The surface this nanobody covers is mostly helical, with an adjoining loop and a few strand residues, and belongs to a NIPSNAP family protein from Bacillaceae.

Target sequence: MIYELREYVASEDKVEALHKRFKDSTLPIFEKHHIVVKGFWTDHQNPGKLVYLCQFNSIEEQKAAWRSFGSDPEWIKIKQVSEANGSLVTSMTSTLLDPVDYTPQP

Starting nanobody: QVQLVETGGGLVQPGGSLKLSCAASGSIDDDYVVGWYRQAPGKQRELVATMFGRIAIISEDSVKGRFTISRDNAKNTVYLQMNSLKPEDTAVYYCNAFDIDSPFESYWGQGTQVTVSS

Co-folded model of the target and the binder:
């Protein structure tokens, strides 16, 4: 079990477009490719920064899932159309995380 | 980081041909999706063609049969061959690329002007 924290900084004037793409297109395609999201947030002091947490069974499955997602013709078309007038994301970070045994259970 | 440079634009008469090049500073092999876009004066930028691996797609109906996209992996370059050019093809042509392994990032060139006039 491995987790991945992803942080995207939206391009100027693209914050709402980025959120709309996630809601309408990206999340359904994540489900198709077995990318399990545990939560979405914005940074309280920087609302243009989108943060989300993914869960995978292994590092190998994390790499395979992103490659499957990125090569999907449906995603490729959505990205190209939505970014015709510039990228929605100016920067991103990805941090792989190992769980610890003291996390409170829900 | 990948830097993209478009070349091959210029002035051409109707019915003429041009070949645009999108050269990358690093490898843009089978793992990269390359798109050609164009922006005519007063219009929105639009997707014209896509190259991903061996898949070549012409996205704009008005250029199907006239434009083709191809790749030279040894030169890290993707080409847009434009034949039977018409005045309505006049635009700035932009190259875009992204790595399927980093699917939320993308890179843009500065554009190259194509002008079709008598």
């Amino acid at each position: 079990m491995i987790y991945e924290l992803r942080e995207y900084v939206a391009s100027e004037d693209k914050v709402e477009a980025l959120h709309k793409r996630f809601k309408d297109s990206t999340l359904p395609i994540f489900e198709k490719h077995h990318i399990v999201v545990k939560g979405f947030w914005t940074d309280h002091q920087n609302p243009g920064k989108l943060v989300y947490l993914c869960q995978f069974n292994s590092i190998e499955e994390q790499k395979a899932a992103w490659r499957s997602f990125g090569s999907d013709p449906e995603w490729i078309k959505i990205k190209q159309v939505s970014e015709a007038n510039g990228s929605l994301v100016t920067s991103m970070t990805s941090t792989l995380l190992d769980p610890v045994d003291y996390t409170p259970q829900p | 980081q990948v830097q993209l440079v478009e070349t091959g634009g210029g002035l051409v008469q109707p019915g003429g041909s041009l070949k645009l090049s999108c050269a990358a500073s690093g490898s843009i092999d089978d793992d990269y999706v390359v798109g050609w876009y164009r922006q005519a004066p007063g219009k929105q930028r639009e997707l014209v063609a896509t190259m991903f691996g061996r898949i070549a797609i012409i996205s704009e109906d008005s250029v199907k049969g006239r434009f083709t996209i191809s790749r030279d992996n040894a030169k890290n370059t993707v080409y847009l061959q434009m034949n039977s050019l018409k005045p309505e093809d006049t635009a700035v042509y932009y190259c875009n690329a992204f790595d399927i392994d980093s699917p939320f990032e993308s890179y843009w060139g500065q554009g190259t002007q194509v002008t079709v006039s008598s």

The structures are computed, and so is every verdict on whether binding grows stronger, weakens or holds. Numbering runs sequentially along each chain, without an antibody scheme. All substitutions are in the nanobody, and each mutant is made from and compared with the parent, the best design so far.

What does I100L, in CDR3, do to the starting design? It is predicted to improve binding. Ile100 lies against the target's Arg67, Gly70 and Ser71, whereas leucine keeps only Ser71. The nanobody shifts, bringing its framework Leu47 onto target Val81 and letting its Arg45 hydrogen-bond to the backbone of target Ala84. Its Asp31 loses a salt bridge to target Arg67, and its Tyr37 a hydrogen bond to the target's Gln80 backbone. Since leucine itself touches less, the benefit may come from the new seating. I100L is carried forward.

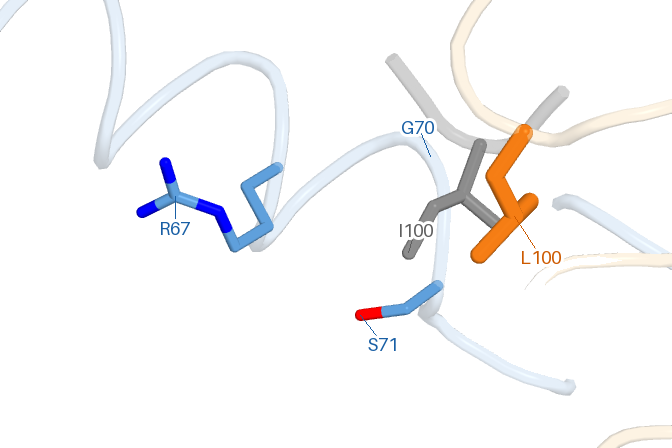
I100L beside target Arg67, Gly70 and Ser71, with the old side chain gray, the new one orange and target residues blue. Only one of the repeated predictions is pictured each time, with dashes for its possible hydrogen bonds; only those that persist from model to model count as bonds in the text.

How does I55P/P103I compare with this parent? The pair is predicted to impair binding. In CDR2, proline gives up Ile55's faint contact with target Pro73. In CDR3, Ile103 keeps the backbone hydrogen bond to target Lys79 and adds packing on the strand residues Tyr8 and Met92, but the nanobody's neighboring Phe104 loses Tyr8. One hydrophobic side chain may simply displace another, though either substitution could be responsible.

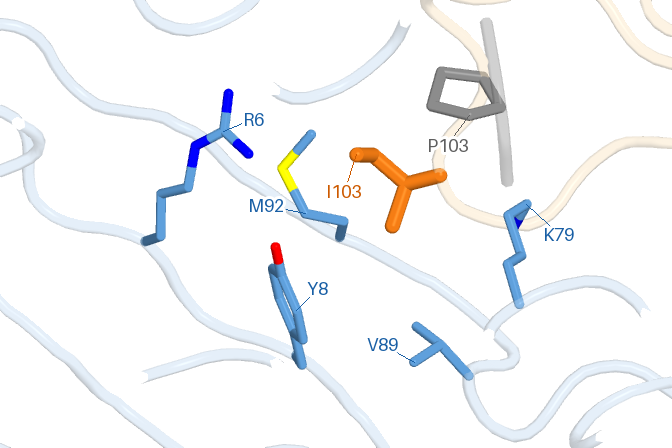
P103I with target Arg6, Tyr8, Lys79, Val89 and Met92.

What happens with F52L, in CDR2? Binding is predicted to be greatly impaired. Phe52 rests on the target's helical Ser71 and Ile76; leucine keeps Ile76 but trades Ser71 for Pro73. The nanobody's Leu47 also leaves target Val81, and its Phe104 leaves target Val89, although its Tyr37 and Arg45 gain packing. In this parent, the smaller side chain seems to unsettle contacts well beyond its own.

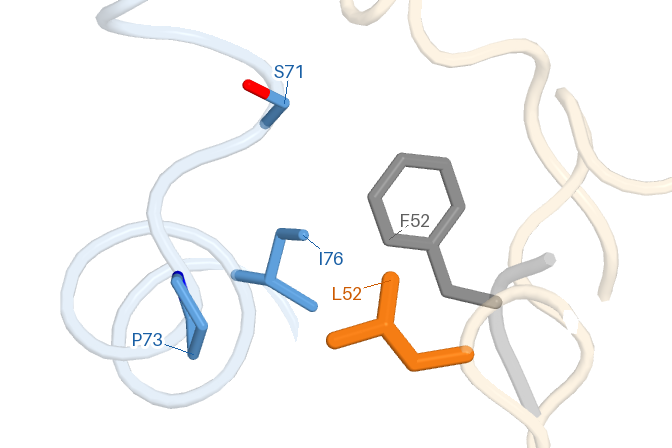
F52L with target Ser71, Pro73 and Ile76.

And F52W/F104A? This mutant is predicted to impair binding severely. Tryptophan retains target Ser71 and Ile76 and reaches Pro73 too. Alanine, however, abandons everything Phe104 touches: the target's Tyr8, Val89 and Met92. Emptying that hydrophobic patch is a plausible cause, but the bulk of tryptophan may contribute.

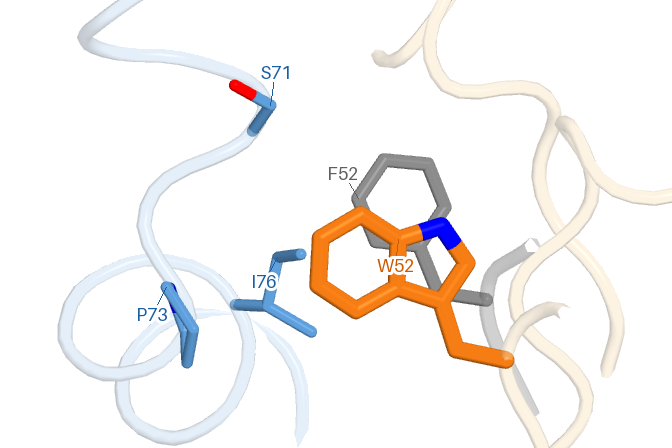
F52W with target Ser71, Pro73 and Ile76.

What follows from V34I/P103K? The prediction is impaired binding. CDR1 position 34 only grazes target Gln80, whether valine or isoleucine. Lys103 lies against target Met92 but lacks proline's backbone hydrogen bond to target Lys79, and the nanobody's Phe104 again loses target Tyr8. Its Asp31 regains the salt bridge to target Arg67, apparently without offsetting the disturbance in CDR3.

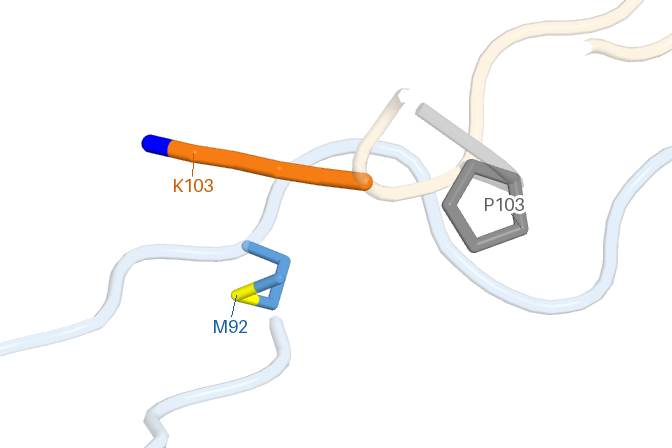
P103K with target Met92, the old nanobody laid onto the new pose.

What does a positive charge do in F52K? It is predicted to impair binding greatly. Lysine still touches target Ile76 and replaces packing on Ser71 with a hydrogen bond to its backbone. The nanobody moves, and despite some new contacts, its Gln44, Leu47 and Thr50 lose their packing on target Asn85, Val81 and Gln80, respectively. A charged, flexible chain is probably a poor cover for this partly hydrophobic spot.

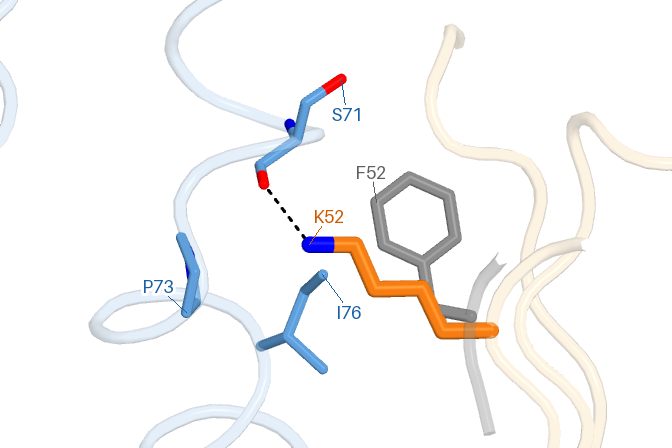
F52K with target Ser71, Pro73 and Ile76.

How does F52L/S106V fare? Together these substitutions are predicted to improve binding. This time Leu52 holds both target Ser71 and Ile76, as phenylalanine does. In CDR3, Val106 just brushes target Lys79, where serine has no lasting contact. The nanobody's Val33 and Tyr37 gain, respectively, packing and a backbone hydrogen bond at target Gln80, and its Asp31 pairs with target Arg67.

Because F52L alone does badly in the same parent, S106V makes the difference when leucine is present. Its own contact is too light to explain this, so it may act by positioning CDR3. Both substitutions join I100L in the parent.

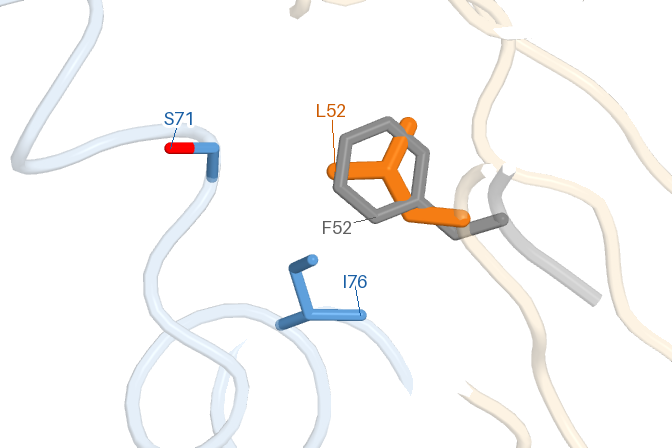
F52L with target Ser71 and Ile76.

What is the effect of V33I, in CDR1? Predicted binding is essentially unchanged. Both side chains sit against the target's Ile76 and Gln80, and the nanobody's Leu100 picks up target Arg67. The extra carbon seems to fit without adding anything useful, so the parent keeps valine.

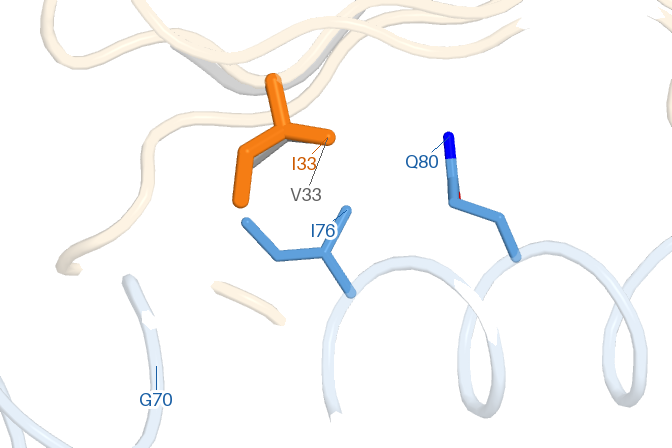
V33I with target Gly70, Ile76 and Gln80.

What comes of T50L/L100F? These larger side chains are predicted to impair binding. In CDR2, Leu50 touches target Lys77 and Gln80 but cannot make threonine's hydrogen bond to Gln80. Phe100 adds target Arg67 to the Gly70 and Ser71 that leucine now covers. Meanwhile the nanobody's Val33 loses its packing on Gln80, and its Tyr37 the bond to that residue's backbone. Weaker anchoring around this target glutamine may outweigh the added packing, though neither substitution is tested alone.

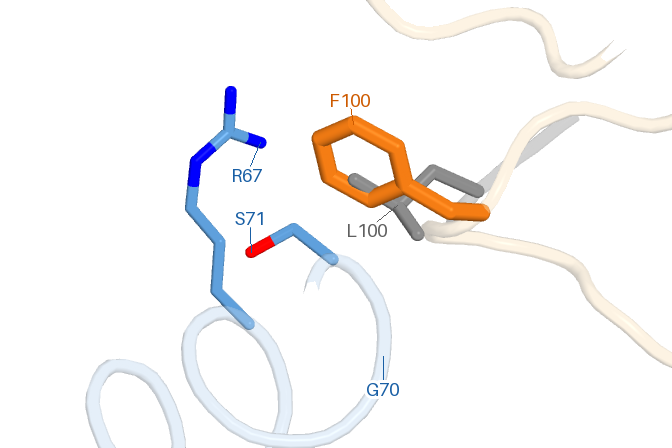
L100F with target Arg67, Gly70 and Ser71.

Where does L52F/D99E/V106S leave the design? Binding is predicted to be much impaired. Phe52 touches the same target Ser71 and Ile76 as leucine, while Glu99 and Ser106 make no steady contact. The nanobody's Val33 and Tyr37 lose interactions with target Gln80, and its Ile57 leaves target Pro73. Undoing the previously adopted pair probably costs something, but the contribution of D99E cannot be separated.

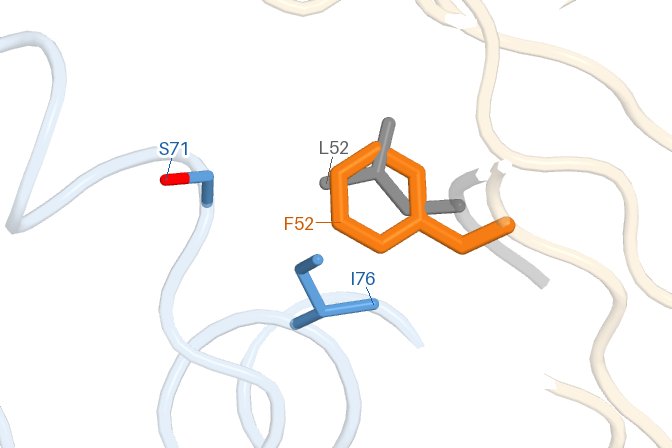
L52F with target Ser71 and Ile76.

What about P103T by itself? Threonine is predicted to impair binding. The backbone hydrogen bond to target Lys79 survives, so contacts do not explain the result. Proline restricts backbone motion and may hold CDR3 in a suitable shape, which would also fit the mutants carrying isoleucine or lysine here.

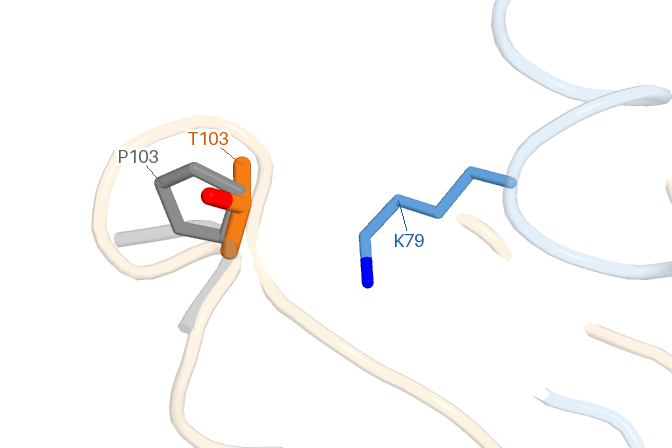
P103T with target Lys79.

How does the parent respond to I57L/F98Y/V106Y? Impaired binding is predicted. In CDR2, Ile57 spans the target's Pro73, Ile76 and Lys77, but leucine reaches only Pro73. In CDR3, Tyr98 adds target Gln80 to phenylalanine's contact with Lys79, and Tyr106 hydrogen-bonds to target Lys79 and Glu83. The nanobody's Asn96, however, loses its hydrogen bond to Gln80. The new polar contacts may not repay these losses, perhaps because exposed charged groups already bond well with water.

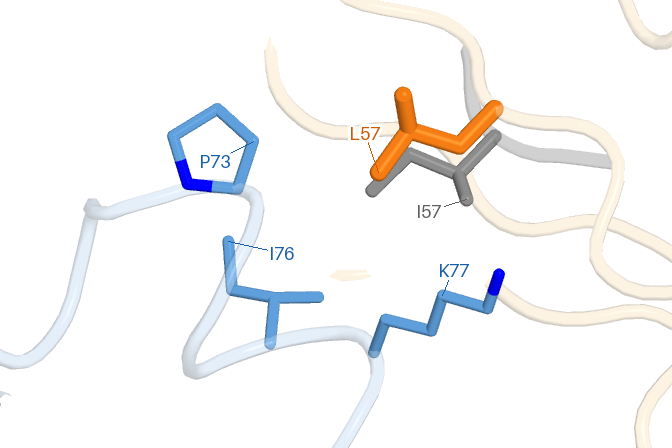
I57L with target Pro73, Ile76 and Lys77.

What do the CDR3 substitutions N96D/L100A bring? They are predicted to impair binding by a wide margin. Aspartate loses Asn96's hydrogen bond to target Gln80, and alanine hardly reaches target Gly70 and Ser71. The nanobody shifts, and Gln80 also loses packing from the nanobody's Val33 and hydrogen bonds from its Tyr37. Aspartate lacks asparagine's hydrogen-bond donor and alanine offers little surface, so both may contribute.

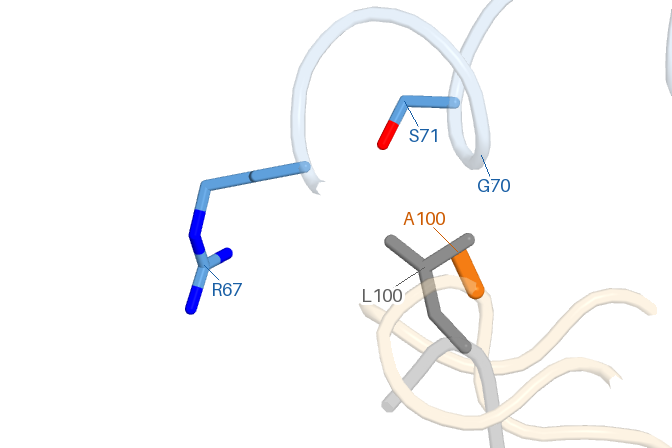
L100A with target Arg67, Gly70 and Ser71.

What does removing a CDR1 charge with D29S do? Binding is predicted to stay about the same. Neither residue has a lasting contact with the target, which probably explains the indifference. The nanobody's Leu100 gains target Arg67, again without evident benefit, and the parent stands.

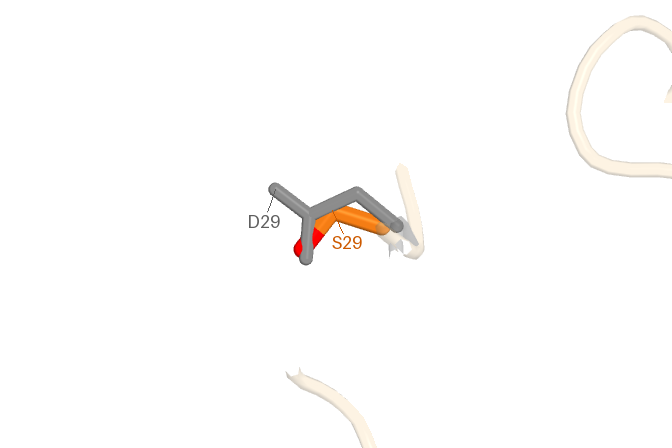
D29S, with no target residue close enough to be drawn.

How does L52F/F104S turn out? It is predicted to impair binding. Position 52 keeps target Ser71 and Ile76, and the nanobody's Leu100 adds target Arg67, but Ser104 loses the target's Tyr8, Val89 and Met92. As with alanine, a small side chain leaves that hydrophobic patch uncovered. This is the likelier cause, although position 52 changes in both mutants.

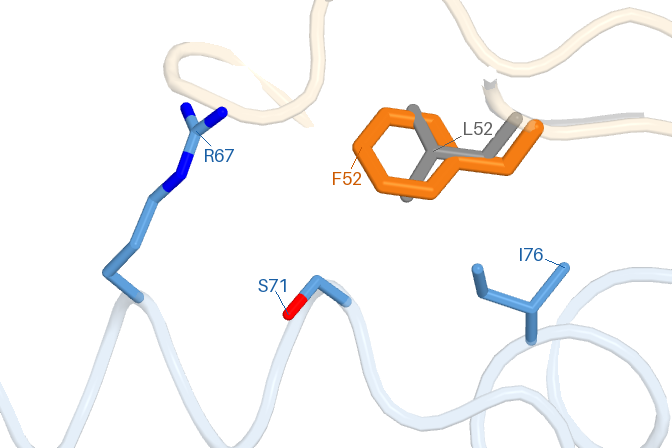
L52F with target Arg67, Ser71 and Ile76.

What is the result of I55V/A56V/L100V? This combination is predicted to improve binding. Val55 gives up isoleucine's contact with target Pro73, position 56 stays clear of the target, and Val100 covers target Gly70 and Ser71 as leucine does. The nanobody's Ile58 newly meets target Lys77. The CDR2 valines may adjust their loop, or compact Val100 may suit the helix, but no single substitution can be credited. All three are kept.

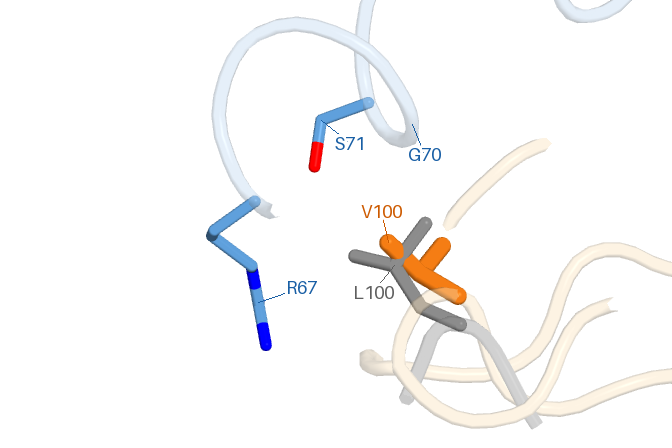
L100V with target Arg67, Gly70 and Ser71.

This mutant is the best design overall. It differs from the start by F52L/I55V/A56V/I100V/S106V and is predicted to bind far better, with a confidently modelled interface.

Final nanobody: QVQLVETGGGLVQPGGSLKLSCAASGSIDDDYVVGWYRQAPGKQRELVATMLGRVVIISEDSVKGRFTISRDNAKNTVYLQMNSLKPEDTAVYYCNAFDVDSPFEVYWGQGTQVTVSS

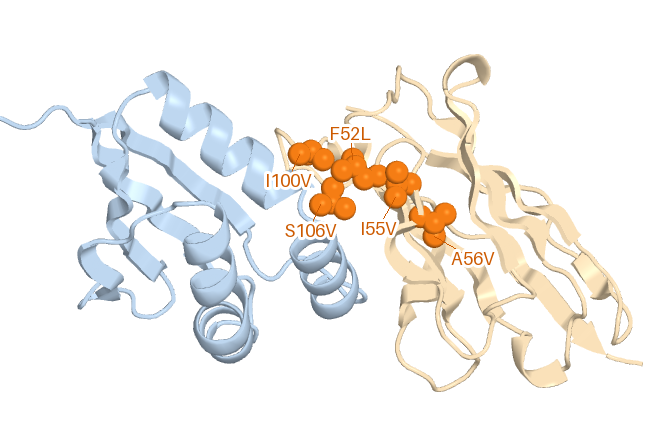
The final complex, with the target pale blue, the nanobody pale orange and side chains that differ from the start as orange spheres.

What, then, does this target want from a binder? The predictions favor surrounding its Gln80 with neutral hydrogen-bonding groups, supplied by the nanobody's Tyr37, Thr50 and Asn96, and with hydrophobic packing from Val33 and Leu47. They favor medium aliphatic side chains along the target helix: nanobody Val100 or Leu100 over Gly70 and Ser71, Ile57 over Pro73 and Ile76, and Leu52 over Ser71 and Ile76, provided Val106 accompanies it. In CDR3, they favor Pro103, whose backbone bonds to target Lys79, followed by a large hydrophobic residue, Phe104, on target Tyr8, Val89 and Met92. The final model also pairs the nanobody's Asp31 and Asp101 with target Arg67, though neither is varied.

The predictions argue against lysine at nanobody position 52, or leucine there with Ser106, and against replacing Pro103. Less directly, since those mutants carry several substitutions, they discourage shrinking Phe104, cutting position 100 down to alanine, or trading hydrogen bonds to the target's Gln80 for more contacts elsewhere.